# Side-chain choices in a minibinder against a MaoC family dehydratase domain

The target is a MaoC family dehydratase N-terminal domain-containing protein: MSTAAGSAVKVGDELEPLTRVVSQEQINAYAEASGDFNPIHVDEEFARSVGLPGTIAHGLLELGILAEAVARWAGTSDALLALECRFSKPLRAGDAITCTGRVAAVDDAEGVATLDVEATSDRGERVLTNGRARVRLSR

The starting design is a minibinder of 65 residues: MEVKITVDDDGTATLEIKDDDEIETFTLPANSPATSIIEALRKFQQAIVEYAKRKGKPVYLFALL

The site offers a strand edge, neighboring helices and a polar patch. The binder's first strand pairs with target L81 to F87 through backbone hydrogen bonds. Its helix runs from hydrophobic target residues L80, L83 and L63 to the patch at target Y30, S34 and D36, while its C-terminal tail meets target G59 and L60.

All structures and binding effects described here come from computation, not experiment. Each mutant is compared with the parent sequence, the best design so far, and its substitutions carry forward only after a predicted gain. Substitutions always name binder residues.

## The tail and the polar patch

The mutant I38L+L64M+L65F gives a predicted loss. In the binder's tail, L64 and L65 originally make backbone hydrogen bonds to target G59, and L65 also bonds to and packs against target L60. The new M64 only grazes the surface, and F65 keeps just the packing on target F87. Binder L38 settles against target G64 and A67, but this apparently cannot make up for the loosened tail.

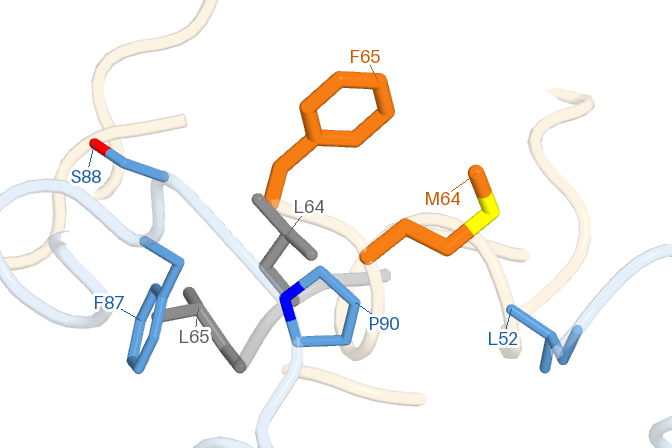
L64M+L65F near target L52, F87, S88 and P90, with the old binder overlaid on the new pose, old side chains in gray, new ones in orange and target residues in blue. Here and below, any dashes link polar atoms that lie close in one sampled model; the text goes by what most predictions agree on, which may be fewer bonds.

K4Q+V49L+L65E brings a large predicted loss. The parent's K4 lies against target E84, its V49 against target D36, and its L65 against target L60 and F87. The mutant has no reliable modelled placement, so its contacts are unknown. A charged glutamate in that last, hydrophobic setting is one plausible cost.

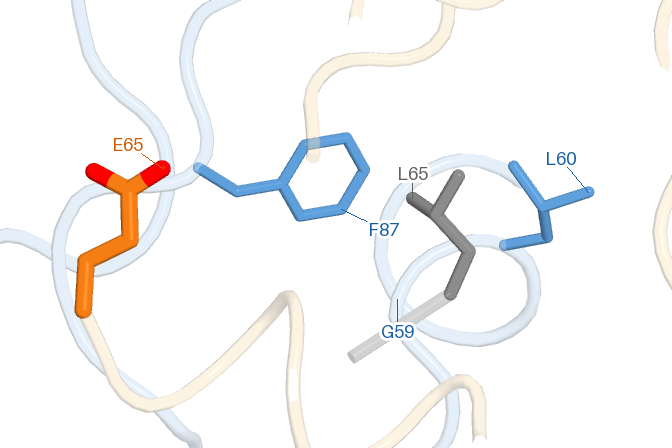
L65E overlaid on the parent's pose, beside target G59, L60 and F87.

For I38E+Q45K, the predicted loss is large. Binder Q45 packs among target Y30, S34, D36 and L60 and hydrogen-bonds to D36. In this mutant, K45 bonds instead to the backbone of target S34 and leaves Y30 and D36. Binder E38, like the isoleucine before it, makes only glancing contact, but it brings a negative charge near target E68. Either change could contribute.

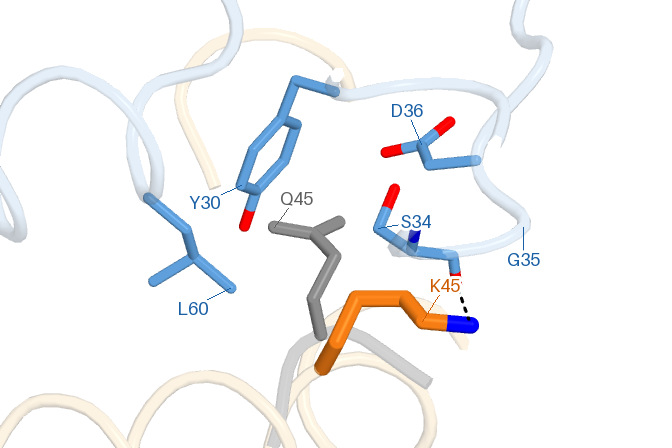
Q45K among target Y30, S34, G35, D36 and L60.

Q45L+Q46T, at adjacent helix positions, produces a large predicted loss. Both parent glutamines touch target S34, and no dependable complex emerges without them. Leucine cannot supply the side-chain hydrogen bond to target D36, which may be part of the reason.

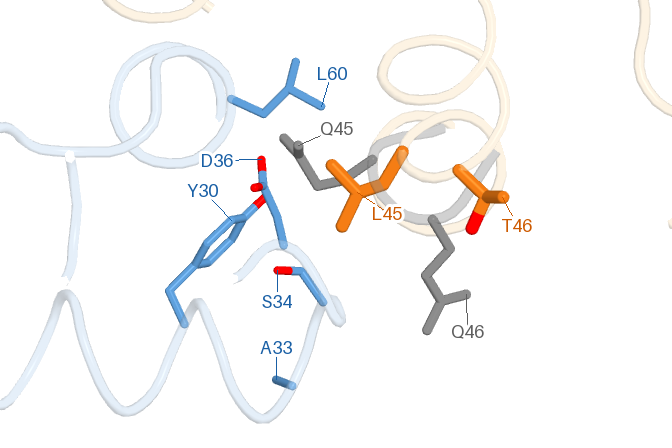
Q45L+Q46T with target Y30, A33, S34, D36 and L60.

With V7I+Q45W, the result is a large predicted loss. Binder I7 preserves the backbone bond to target L81. Tryptophan still packs against target S34, D36 and L60, but the hydrogen bond to D36 and the contact with Y30 disappear, and binder V49 also leaves target D36. Bulk seems a poor replacement for a polar partner here.

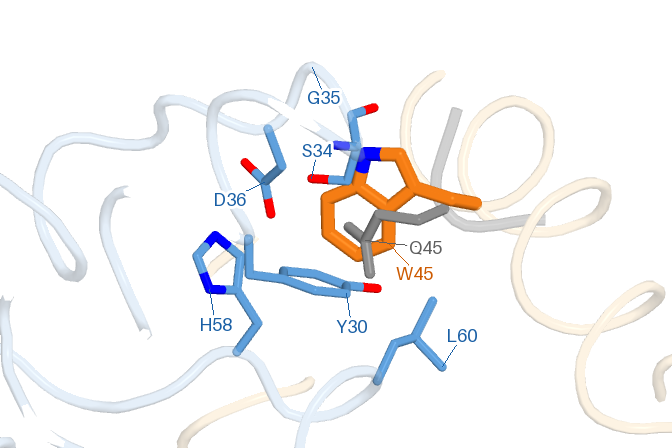
Q45W beside target Y30, S34, D36, H58 and L60.

S32V+I38P+L64G leads to a large predicted loss. Binder position 32 has no lasting target contact before or after. In the tail, the new glycine lacks the parent's backbone bond to target G59 and only brushes target S88. Binder P38 rests on target S77, but proline has no amide hydrogen and restricts the backbone, so it may distort the start of the helix.

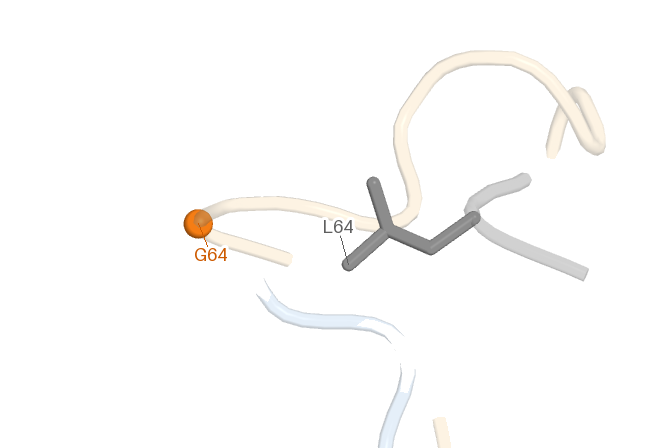
L64G with the old binder overlaid on the new pose and no target residue near enough to draw.

## The helix face and the paired strand

V7F+I37M+F44Y shows a large predicted loss. In the parent sequence, V7 pairs with target L81, I37 packs against target L80 and L83, and F44 lightly touches target L60. The longer or bulkier replacements may crowd the interface, although there is no trustworthy pose in which to check this.

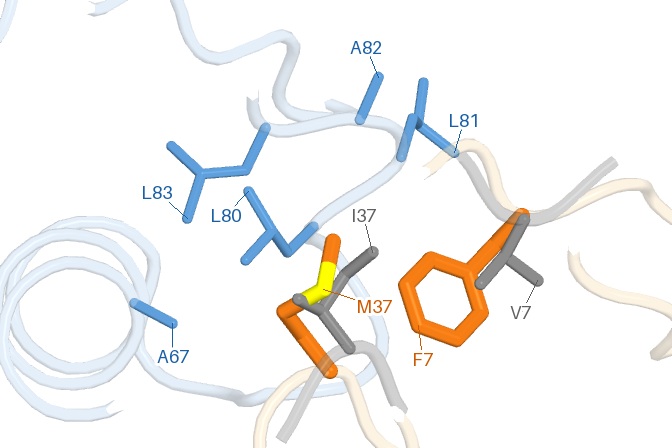
V7F+I37M near target A67, L80, L81, A82 and L83.

K4Y+I38Y+L41F also gives a large predicted loss. Aromatic rings replace the lysine beside target E84, the isoleucine near target A67 and the leucine on target L63. The mutant's placement is uncertain; perhaps the two new helix rings need more room than the facing surface allows.

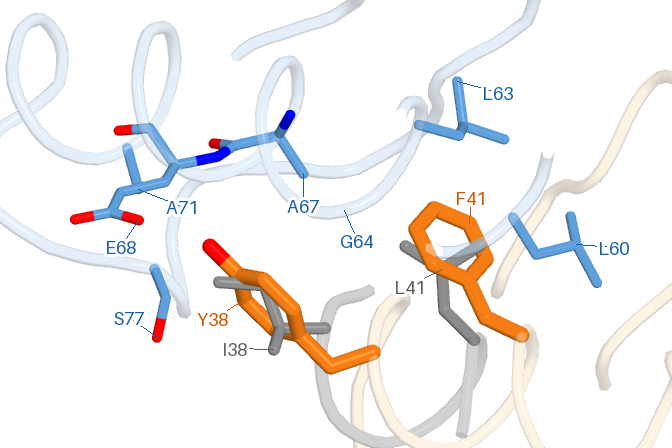
I38Y+L41F with target L60, L63, G64, A67, E68, A71 and S77.

E2D+V7L+Q46I yields a predicted gain and becomes the parent sequence. The shorter binder D2 keeps the salt bridge to target R86, L7 keeps the backbone bond to target L81, and I46 still touches target S34. Packing on target L83 passes from binder I37 to binder I5. Such similar contacts do not explain the gain, and no single substitution can be credited.

In the new parent's model, binder Q45 hydrogen-bonds to both target Y30 and D36, and binder I38 rests on target A67 and E68. The tail sits differently, with L64 making no stable contact and L65 lying against target F87 and S88.

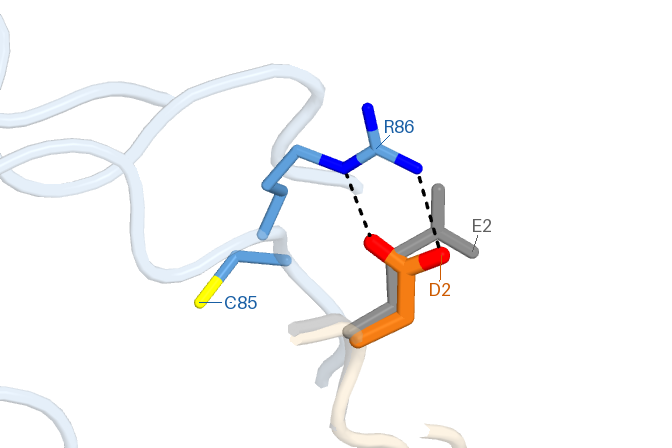
E2D beside target C85 and R86.

A large predicted loss follows from M1G+Q45F. Glycine retains the backbone bond to target F87 but gives up methionine's packing on that ring. Phenylalanine touches target Y30, S34 and L60, yet cannot form glutamine's two hydrogen bonds, and binder V49 leaves target G35 and D36. As with tryptophan, depriving target D36 of its partner is a likely cost.

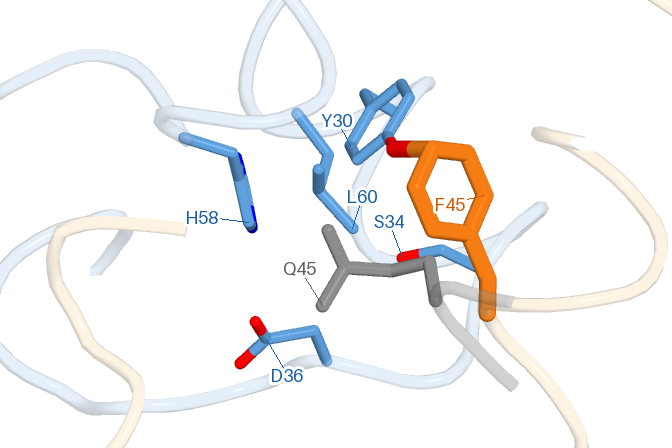
Q45F among target Y30, S34, D36, H58 and L60.

I5K+L65S results in a large predicted loss. The parent's I5 packs on target L83 and its L65 on target F87 and S88. No reliable pose is found for the mutant, but charged lysine and small, polar serine would both be expected to weaken this largely hydrophobic packing.

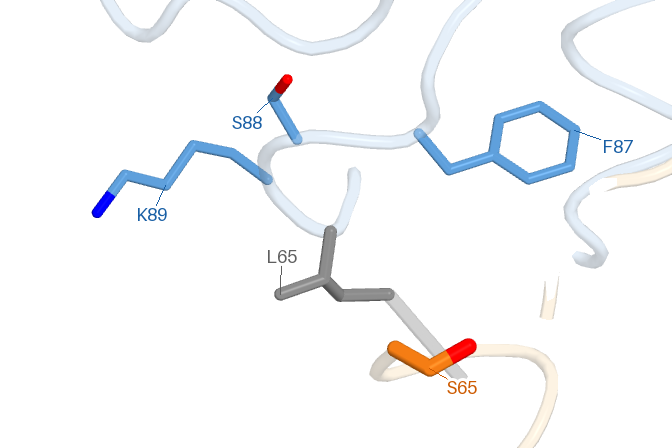
L65S overlaid on the parent's pose, near target F87, S88 and K89.

For K4T+I37L+Q45F, the prediction is a large loss. These positions meet target E84, target L80 and the polar patch, respectively, in the parent. The new contacts cannot be assigned with confidence, though phenylalanine again removes the side-chain donor for target D36.

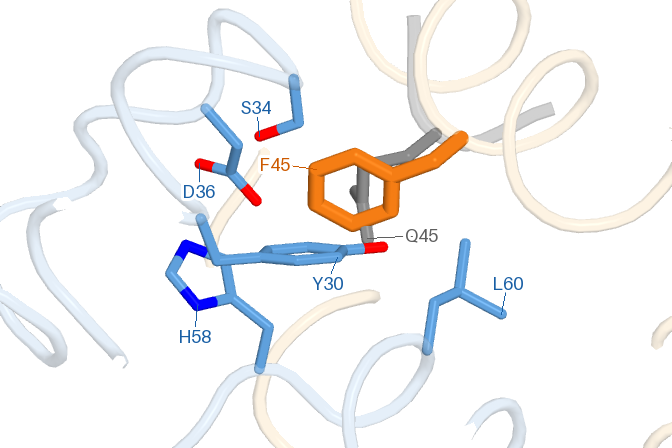
Q45F with target Y30, S34, D36, H58 and L60 around it.

S36M+I38F, at the start of the helix, carries a large predicted loss. Binder S36 normally sits against target S77, and I38 against target A67 and E68. Both replacements are larger, so crowding is possible, but the modelled complex is too uncertain to show it.

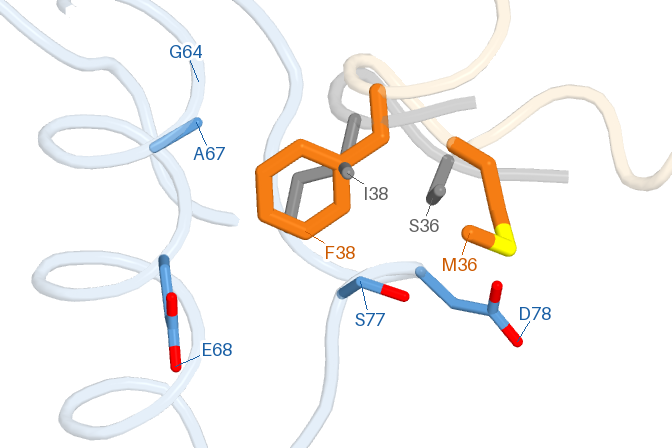
S36M+I38F near target G64, A67, E68, S77 and D78.

## The surface around target L60 and F87

Q45H+A63R+L64F leaves predicted binding about unchanged, so the parent sequence stays. Histidine preserves the hydrogen bonds to target Y30 and D36 and adds packing on target H58, suggesting that a ring is tolerated if it keeps those bonds. Of the two previously unengaged tail positions, R63 only skims the target, while F64 packs on target I56, F87 and P90 and bonds to the backbone of G59. Binder L65 gains a backbone bond to target L60 but leaves F87. The added contacts bring no clear net benefit.

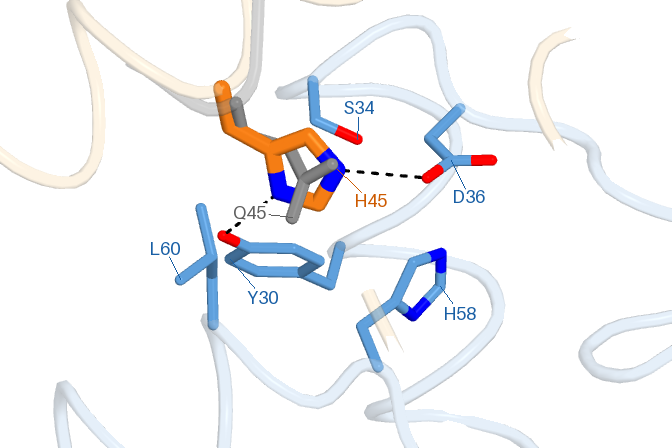
Q45H among target Y30, S34, D36, H58 and L60.

I38Y+L65M gives a large predicted loss. Tyrosine keeps the packing on target A67 and E68, reaches S77 and hydrogen-bonds to the backbone of E68. Methionine retains contact with target F87 and restores the tail's backbone bonds to target G59 and L60. These contacts do not explain the result, though packing is lost elsewhere, between binder I5, S36 and V49 and target L83, S77 and G35, respectively.

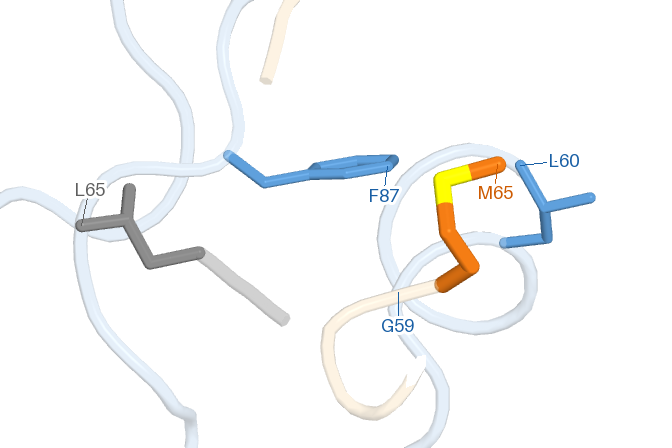
L65M beside target G59, L60 and F87, with the old binder overlaid on the new pose.

The strand mutant M1F+D2M+L7F shows a large predicted loss. Both phenylalanines maintain the backbone pairing, but M2 merely packs on target C85 and R86, without aspartate's salt bridge. Binder T6, S36 and I38 also lose contacts. New salt bridges from binder K4 to target E84 and binder D9 to target R136 evidently do not compensate.

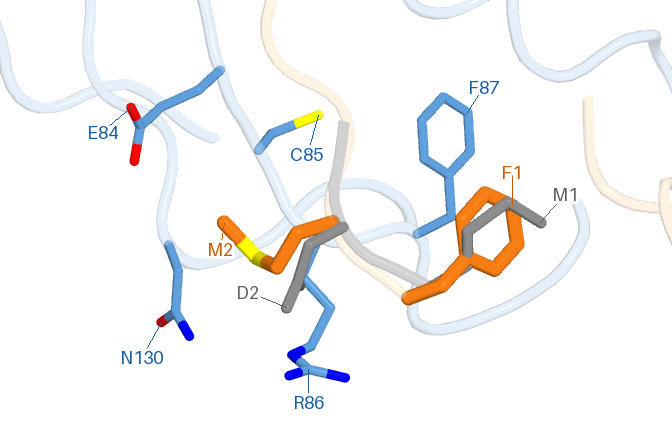
M1F+D2M with target E84, C85, R86, F87 and N130.

With L15Y+I37L+V49T comes a large predicted loss. On the binder's second strand, Y15 turns a light touch on target L60 into packing, and in the helix L37 adds target A82 and L83 to its contact with L80. Binder T49, however, scarcely reaches target G35 and D36, where valine packs. Threonine has a similar shape but is more polar, and its looser fit may contribute.

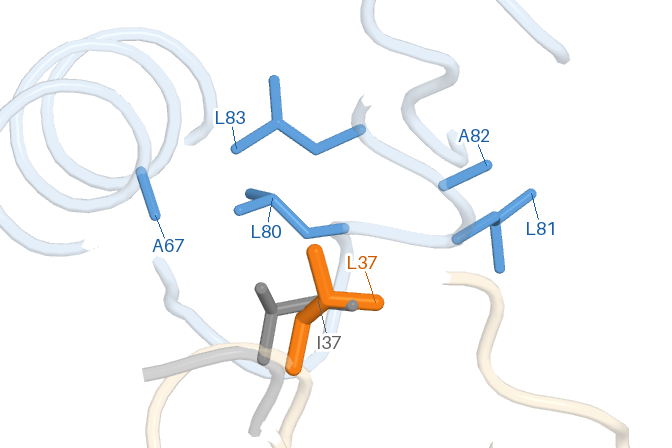
I37L near target A67, L80, L81, A82 and L83.

Q45K+L64G produces a predicted gain, and both substitutions are kept. Lysine retains glutamine's packing on target Y30, S34, D36 and L60 and exchanges its hydrogen bonds for a salt bridge to D36. Binder G64 forms a backbone bond to target G59, and binder L65 regains one to target L60, while binder I46 leaves target S34. Each substitution appears earlier in a mutant with a large predicted loss, alongside I38E or S32V+I38P, where it does not form its new bond. Their effects therefore seem to depend on the surrounding sequence, and neither can take the credit alone.

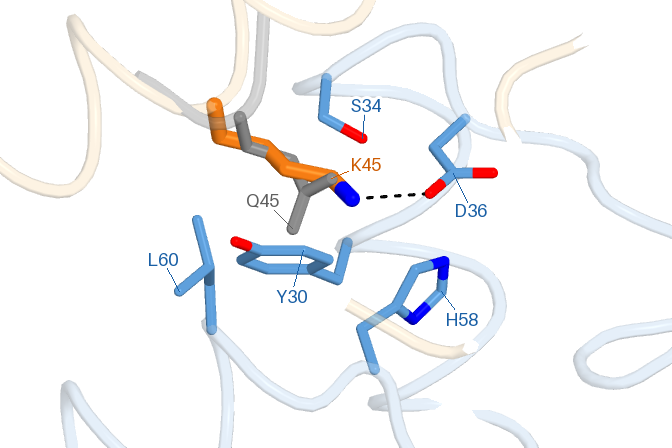
Q45K among target Y30, S34, D36, H58 and L60.

## The interface as a whole

The best design overall carries E2D+V7L+Q45K+Q46I+L64G, a predicted gain over the start with a confidently modelled interface: MDVKITLDDDGTATLEIKDDDEIETFTLPANSPATSIIEALRKFKIAIVEYAKRKGKPVYLFAGL

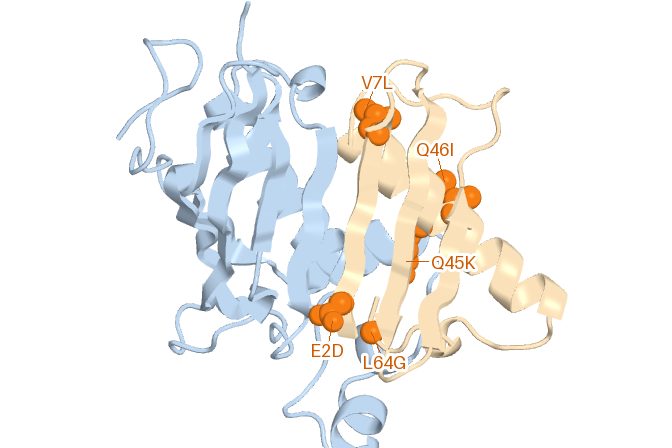
The whole final complex, with the target in pale blue, the binder in pale orange and side chains that differ from the start as orange spheres.

Because every mutant combines substitutions, preferences at single positions remain inferences. Along the strand, the predictions favor backbone pairing of binder positions 1, 3, 5 and 7 with target F87, C85, L83 and L81, hydrophobic side chains at 3 and 5, and an acidic one at 2 for target R86. Along the binder's helix, they favor keeping aliphatic I37, I38, L41 and V49, with a side chain at 45 that bonds to target D36: lysine in the best design, or glutamine or histidine as hydrogen-bonding alternatives. In the tail, they favor leucine at 65 against target L60 and F87, and accept glycine at 64 when its backbone reaches target G59.

The predictions disfavor leucine, phenylalanine or tryptophan at binder position 45, aromatic, acidic or proline residues at 38, phenylalanine at 7, and polar replacements at 5, 49 and 65. Extra contacts alone are a poor guide, since several mutants add them and still show a predicted loss.